# Reading side-chain changes in a nanobody against a fish SH2 domain

The target is an SH2 domain-containing protein from Poeciliinae, the fish subfamily that includes guppies and mollies. SH2 domains are best known for recognising phosphotyrosine-containing peptides. The chain modelled here may be one domain of the full protein.

Target sequence: METEGAAVRSIYYGRIGSKVTEKLLEMFGRDGSFLLRDSETVPGAYCLCVRKAPFVHTYRLERDGGGWYLQDLRGRLLRFGTVESLINHYRSHPTCHQGVAPLSIPLDRAMVPSNWIQGLVYMEMNGGSSQSGQ

The binder is a nanobody of 122 residues, and it is the first template.

Starting binder sequence: QVQLVETGGGLVQAGGSLRLSCAASGNTFNIRYMGWYRQAPGKQRELVAAISSSGFAHYADSVQGRFTISRDNAKNAVYLQMNSLTPEDTAVYFCNAISREDDDSPEWYNYWGQGTQVTVSS

Predicted structure:
């Protein structure tokens, strides 16, 4: 992510996990809000996460010799030289790619208080919150 | 892996209220969303309301302002308070839970209750 432009870095939240991601998009986003995080299961991969009520949708973002691509899309896999160009493509062509929720509103890290992120990550490290009931 | 049990359905006059309850049991650790769907005779099952584990709620347009979904994570339960009921709300109401075992996968596992009848007389 450090080799990407400011537009990608501003929505990259690092290793926050899927539960924290869902809470962030629910609390600070709206329908069409999206962010980027580390994959919890595949080292070196990322997740593009998009709110489309009532759910938060997750798309694994991976790289191979041909470039960056979203996994789990039906049909042809499009590859991009940068994560920014991938995101710009799916924002510009929301109806051309089955299975990708609309990427409307980047959830900029500046819009999220840092103490909220730290608090949510801490709660997940301690086996969940009372709000999760798990 | 997950069992859902609904209670609270019944017969009510138009303008009245009902409260539906649903408790989840079994492997509840990965439940991300709980909700209510309904199905009237001859119609497709439709979403009524859904709520995330953090308490964020979404409602169908037809029930917005009249129904309230809530969730008790300690009891693994979800509730639907239904106010200002009309005959058009008559349906079987199904509890739903959605889990995801792979945090990076778009795949969802859906669990359904047996349903509870709500009948609104005019």
């Amino acid at each position: 992510m450090e080799t990407e432009g400011a537009a990608v870095r501003s929505i990259y939240y690092g290793r926050i996990g899927s539960k924290v991601t869902e809470k962030l998009l629910e609390m600070f986003g709206r329908d069409g809000s999206f962010l980027l995080r580390d994959s919890e299961t595949v080292p070196g991969a990322y997740c593009l996460c998009v709110r489309k009520a009532p759910f938060v949708h997750t798309y694994r973002l991976e790289r191979d010799g041909g470039g960056w691509y979203l996994q789990d899309l039906r049909g042809r896999l499009l590859r991009f030289g940068t994560v920014e160009s991938l995101i710009n493509h799916y924002r510009s062509h929301p109806t051309c790619h089955q299975g990708v929720a609309p990427l409307s509103i980047p959830l900029d890290r500046a819009m999220v208080p840092s103490n909220w992120i730290q608090g949510l990550v801490y709660m997940e490290m301690n086996g969940g919150s009372s709000q999760s009931g798990q | 892996q997950v069992q859902l049990v609904e209670t609270g359905g019944g017969l009510v006059q138009a303008g009245g209220s009902l409260r539906l309850s649903c408790a989840a049991s079994g492997n509840t650790f990965n439940i991300r969303y709980m909700g209510w769907y309904r199905q009237a005779p001859g119609k497709q099952r439709e979403l009524v309301a859904a709520i995330s584990s953090s308490g964020f709620a979404h409602y169908a347009d037809s029930v917005q302002g009249r129904f309230t979904i809530s969730r008790d994570n300690a009891k693994n339960a979800v509730y639907l308070q239904m106010n200002s009921l009309t005959p058009e709300d008559t349906a079987v109401y199904f509890c739903n839970a959605i889990s995801r075992e792979d945090d990076d996968s778009p795949e969802w596992y859906n669990y359904w209750g047996q349903g509870t009848q709500v009948t609104v007389s005019s």

Residues are numbered sequentially along each chain, so the nanobody numbers do not follow an antibody scheme.

The site on the target has three parts. One is a helix carrying Ser18, Lys19, Glu22, Lys23 and Glu26, which is polar and charged. The second is a strand running from Phe55 to Arg60, with Ala53 and Pro54 just before it, which offers greasy surface and exposed backbone. The third is a polar patch around Arg37, Ser39, Glu40 and Thr41, with Cys47 close by.

In the starting model, the binder's CDR1 and CDR2 cover the helix and the start of the strand. Its CDR3 reaches along the strand and into the polar patch.

Everything below, structures and effects alike, is calculated from predicted models of the interface, and nothing has been measured. Whether any of these designs really binds is unknown. Each candidate is compared with the template, meaning the best design so far.

## Arginine in place of Ser52

This change is predicted to be severely damaging, so the template stays as it is. Ser52 sits in CDR2, where its small side chain hydrogen-bonds to the target's Glu26. With arginine, the model no longer places the residue reliably, so there are no new contacts to read. Opposite charges alone would suggest a good match with Glu26, so size may be the problem: a long side chain has to fit where a very small one sat.

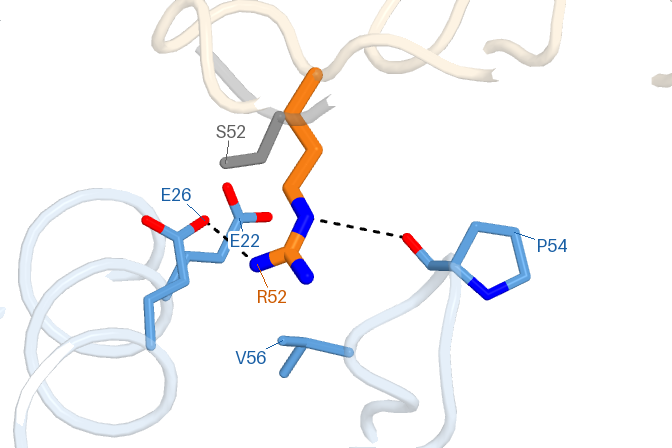
Close-up of arginine in place of Ser52, with the old side chain in gray, the new one in orange and the target's Glu22, Glu26, Pro54 and Val56 in blue. Here and below, any dashes link polar atoms that lie close in one sampled model; the discussion ignores those that don't recur across predictions.

## Methionine in place of Trp108

The predicted effect is positive, and this candidate becomes the template. Trp108, in CDR3, rests against the target's Phe55, and methionine does the same. Elsewhere, the binder's Pro106 gains contact with Tyr59, while Arg100 loses a hydrogen bond to Thr58 and Asp103 loses contact with Glu40. That mixed tally doesn't clearly explain the gain. Perhaps methionine, also hydrophobic but smaller, simply fits better against Phe55.

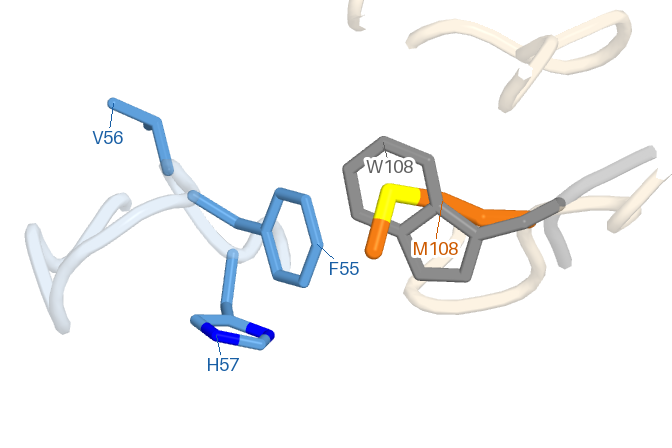
Close-up of methionine in place of Trp108, with the target's Phe55, Val56 and His57.

## Leucine in place of Phe29

Here the model sees essentially no difference, and the template is kept. Phe29 is in CDR1 at the edge of the interface, with only a glancing contact to the target's Gly133. Leucine has no lasting contact at all. Swapping one hydrophobic residue for another probably matters little where so little touches the target.

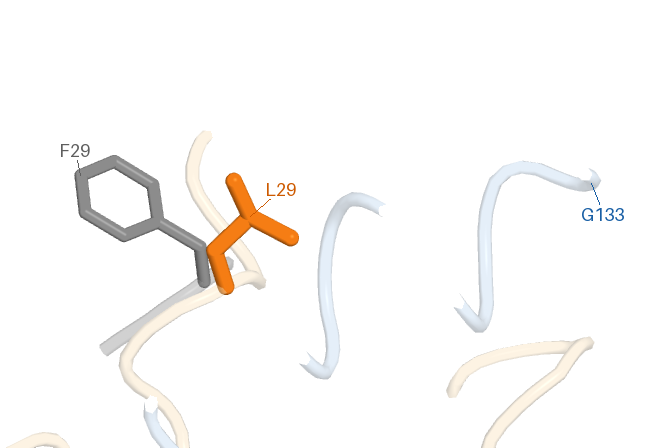
Close-up of leucine in place of Phe29, with the target's Gly133.

## Glutamate in place of Asp103

This change is predicted to be tolerated, with no meaningful shift either way, so the template does not move. Asp103 in CDR3 hydrogen-bonds to the target's Ser18 and rests against it, while its backbone hydrogen-bonds to Arg37. Glutamate keeps all of this and adds contact with Glu40. Both acids sit near Glu40, which is also negative, so the extra contact may be worth little.

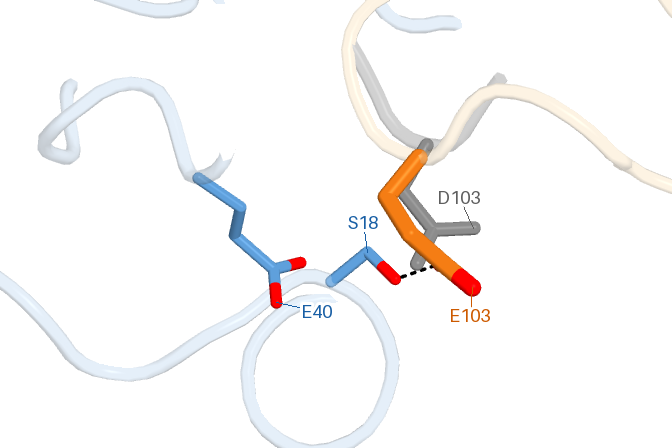
Close-up of glutamate in place of Asp103, with the target's Ser18 and Glu40.

## Tyrosine in place of Ser105

The candidate is predicted to diminish binding, and the template is retained. Ser105 in CDR3 only grazes the target's Thr58 and Asp72. Tyrosine is much larger, yet it too makes only slight contact, with Arg60, Gln71 and Asp72. Nearby, a salt bridge to Arg60 passes from the binder's Asp102 to its Asp104. A likely reading is that the added bulk disturbs its surroundings without earning a firm contact.

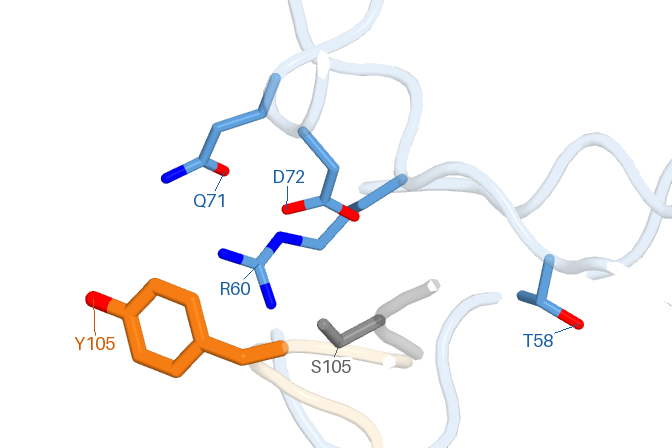
Close-up of tyrosine in place of Ser105, with the target's Thr58, Arg60, Gln71 and Asp72.

## Leucine in place of Asp104

Predicted binding drops sharply, so this change is not carried forward. Asp104 is the CDR3 residue set in the polar patch. It forms a salt bridge with the target's Arg37 and hydrogen bonds with Ser39, Thr41 and the backbone of Glu40 and Thr41. Leucine keeps none of these and only rests against Arg60. Asp102 also loses its salt bridge with Arg60, and Asp103 its backbone hydrogen bond to Arg37. A side chain with neither charge nor hydrogen-bonding ability most likely cannot satisfy this polar patch.

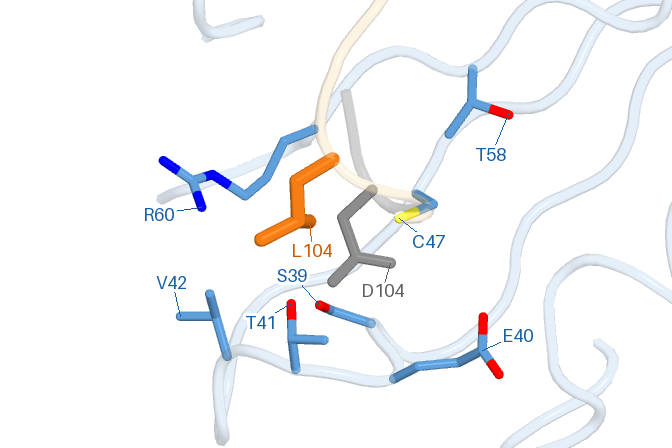
Close-up of leucine in place of Asp104, with the target's Ser39, Glu40, Thr41, Val42, Cys47, Thr58 and Arg60.

## Histidine in place of Ser52

Back at Ser52, histidine is also predicted to be damaging, though less drastically than arginine, and the template stands. The serine's hydrogen bond to Glu26 is replaced by a hydrogen bond and contact with Glu22, one turn back along the target's helix. The new partner evidently doesn't compensate in the model. As with arginine, the larger side chain may be what this position resists.

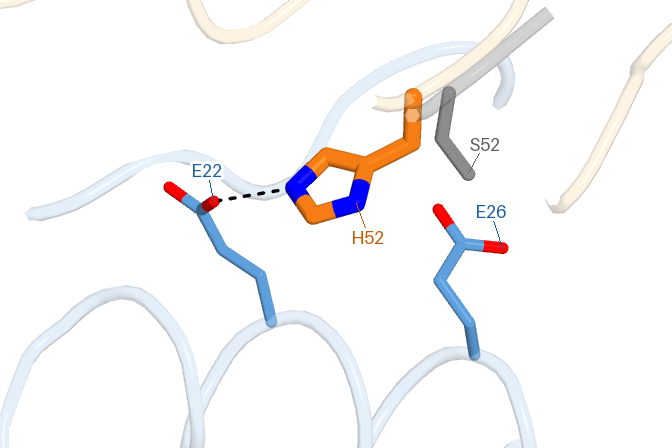
Close-up of histidine in place of Ser52, with the target's Glu22 and Glu26.

## Glutamine in place of Tyr33

The predicted effect is strongly negative, and the template remains. Tyr33 in CDR1 does two jobs: it rests against the target's Phe55, and its side chain hydrogen-bonds to the backbone of Val56. Glutamine is not placed reliably in the model, so its contacts cannot be read. It is polar but has no aromatic ring, which probably suits Phe55 poorly.

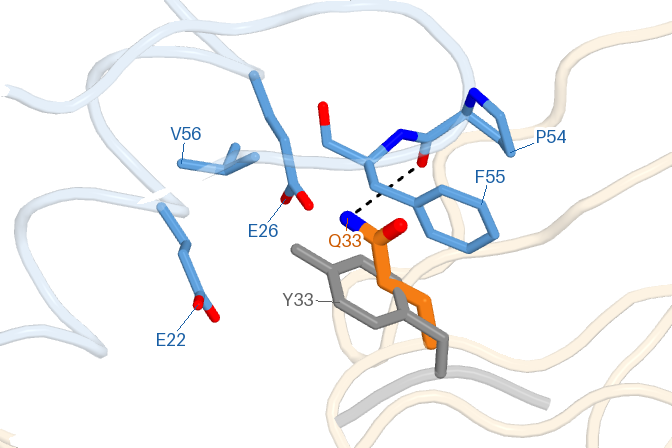
Close-up of glutamine in place of Tyr33, with the target's Glu22, Glu26, Pro54, Phe55 and Val56.

## Histidine in place of Pro106

This change is predicted to boost binding, and it joins methionine 108 in the template. Pro106 in CDR3 touches the target's Tyr59 and Asp72. Histidine keeps the contact with Tyr59, gives up the one with Asp72, and gains a backbone-to-backbone hydrogen bond with Thr58. Asp104 also picks up a salt bridge with Arg60. The new backbone pairing is a plausible source of the gain, since proline's backbone is limited in the hydrogen bonds it can make.

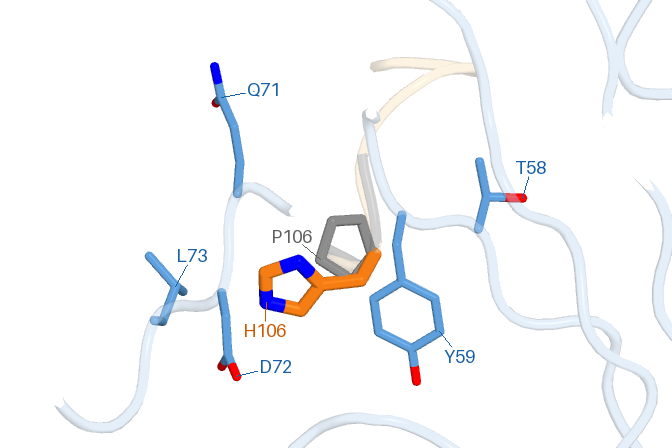
Close-up of histidine in place of Pro106, with the target's Thr58, Tyr59, Gln71, Asp72 and Leu73.

## Arginine in place of Ser53

The model rates this candidate above the template, which now takes on arginine 53 as well. Ser53 in CDR2 has no steady contact with the target. Arginine forms a salt bridge with Glu22, hydrogen-bonds to Ser18 and rests against Lys19. These are exactly the contacts that the binder's Arg32 made before, and Arg32 now loses them. The list of contacts is therefore handed over, not lengthened, and doesn't by itself explain the gain. What can be said is that a positive charge suits Glu22.

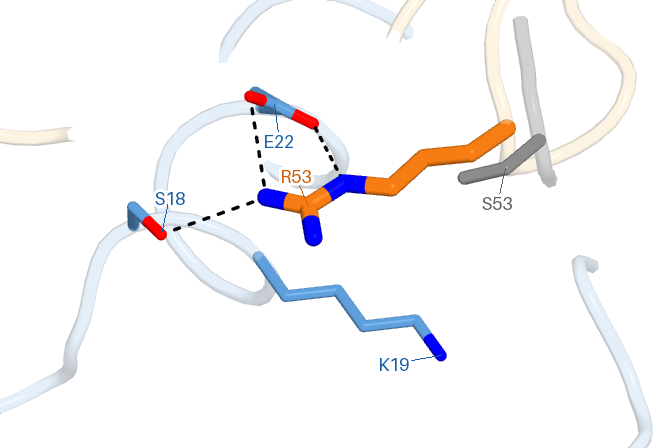
Close-up of arginine in place of Ser53, with the target's Ser18, Lys19 and Glu22.

## Phenylalanine in place of Tyr33

Although it differs from tyrosine only by a missing hydroxyl, phenylalanine is predicted to be highly damaging, and the template is unchanged. The ring still rests against the target's Phe55 and also touches Val56. What disappears is the hydrogen bond to the backbone of Val56. That points to the hydroxyl as a large part of tyrosine's predicted value here.

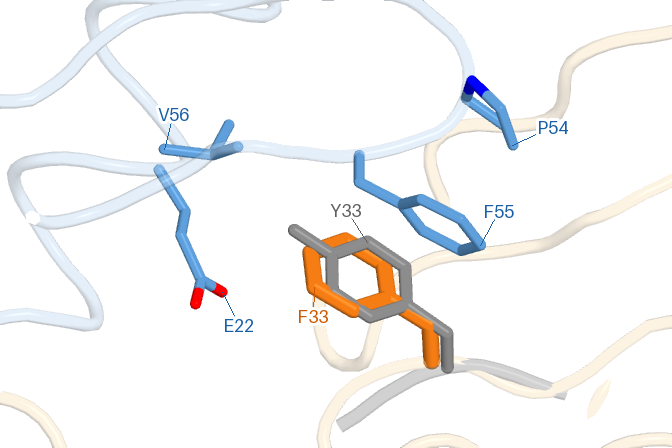
Close-up of phenylalanine in place of Tyr33, with the target's Glu22, Pro54, Phe55 and Val56.

## Asparagine in place of Ser54

Predicted binding is about level with the template, which is kept. Ser54 in CDR2 rests against the target's Lys23. Asparagine keeps that contact, adds one with Lys19 and hydrogen-bonds to the backbone of Lys19. Why these additions bring no predicted gain isn't evident from the contacts.

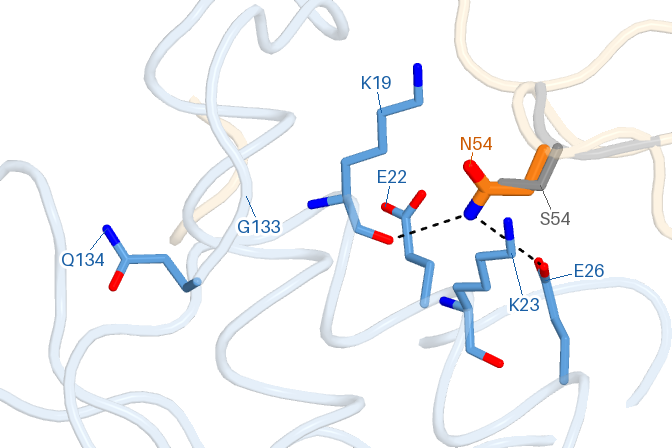
Close-up of asparagine in place of Ser54, with the target's Lys19, Glu22, Lys23, Glu26, Gly133 and Gln134.

## Valine in place of Tyr33

Valine is predicted to weaken binding greatly, so Tyr33 stays in the template. The new side chain still touches the target's Phe55, but the hydrogen bond to the backbone of Val56 is gone, and the binder's His58 loses its contact with Pro54. Valine is small and has no polar group, so it probably fills less of the space and cannot replace the hydrogen bond.

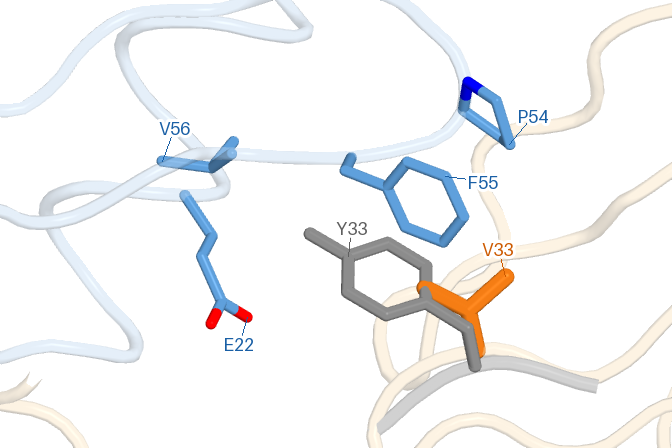
Close-up of valine in place of Tyr33, with the target's Glu22, Pro54, Phe55 and Val56.

## Glutamine in place of Asp104

This one is again predicted to be severely damaging, and the template keeps its aspartate. Glutamine retains much of the network: hydrogen bonds to the target's Ser39 and the backbone of Glu40, and contact with Ser39, Glu40, Thr41 and Cys47. The salt bridge with Arg37 and the hydrogen bonds to Thr41 are lost. Since glutamine is polar but neutral, the missing negative charge is the likeliest cause.

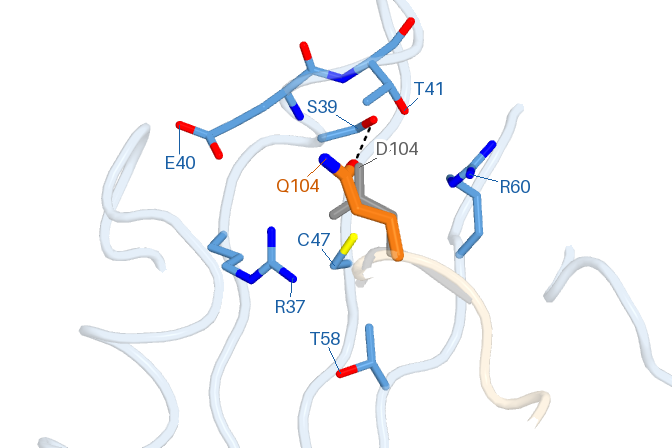
Close-up of glutamine in place of Asp104, with the target's Arg37, Ser39, Glu40, Thr41, Cys47, Thr58 and Arg60.

## Histidine in place of Phe56

The change is predicted to be tolerated, with nothing gained, so the template is left alone. Phe56 in CDR2 rests against the target's Glu26 and Arg51. Histidine keeps Glu26 but loses Arg51. The contact with Arg51 therefore seems to contribute little in the model.

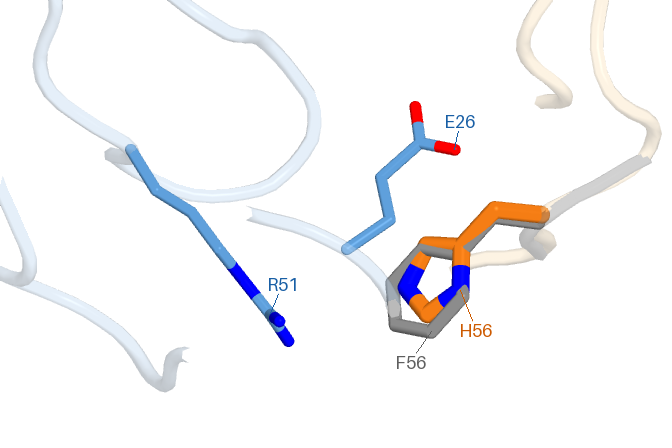
Close-up of histidine in place of Phe56, with the target's Glu26 and Arg51.

## Threonine in place of Arg53

Replacing the template's arginine with threonine is predicted to be disadvantageous, and arginine stays. Threonine makes no steady contact with the target, and Arg32 takes back the hydrogen bond to Ser18, the contact with Lys19 and the salt bridge with Glu22. Even with those contacts restored, the prediction is poorer. It seems that Arg32 making them is not equivalent to Arg53 making them, though the contacts don't show why.

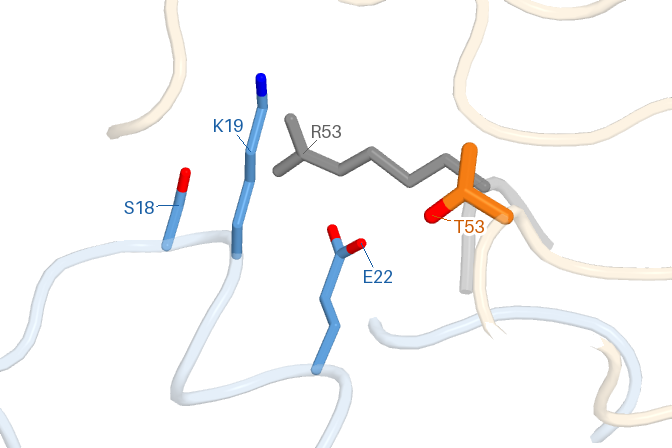
Close-up of threonine in place of Arg53, with the target's Ser18, Lys19 and Glu22.

## The best design overall

The best design is the template as it now stands: the starting nanobody with methionine 108, histidine 106 and arginine 53. Its predicted binding is far better than that of the start.

Final binder sequence: QVQLVETGGGLVQAGGSLRLSCAASGNTFNIRYMGWYRQAPGKQRELVAAISRSGFAHYADSVQGRFTISRDNAKNAVYLQMNSLTPEDTAVYFCNAISREDDDSHEMYNYWGQGTQVTVSS

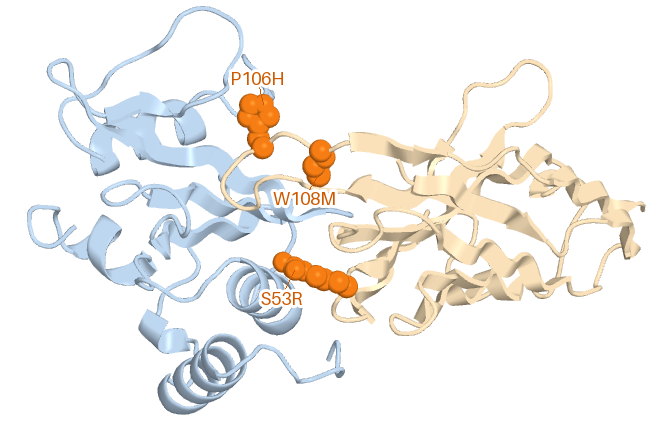
The whole final complex, with the target in pale blue, the binder in pale orange and the side chains that differ from the start as orange spheres.

## What this target wants from a binder

The predictions lean most heavily on two binder positions. Position 33 favors tyrosine, which combines an aromatic ring for the target's Phe55 with a hydroxyl for the backbone of Val56. Phenylalanine, valine and glutamine all fare much worse. Position 104 favors aspartate, facing Arg37 in the polar patch. Neither a greasy side chain nor a neutral polar one is an adequate substitute.

Along the helix, position 53 favors arginine, near Glu22, over serine or threonine. Right beside it, position 52 favors a small serine near Glu26, and both larger, potentially positive side chains tried there do worse. Charge matching helps only where the side chain also fits.

On the strand side, methionine is preferred to tryptophan at 108 against Phe55, and histidine to proline at 106 beside Thr58 and Tyr59. Each rests on a single comparison. Position 105 is best not filled with a bulky tyrosine.

Positions 29, 54, 56 and 103 look more forgiving, at least for the one change tried at each. The predictions therefore favor protecting Tyr33, Ser52 and Asp104 first, and exploring elsewhere.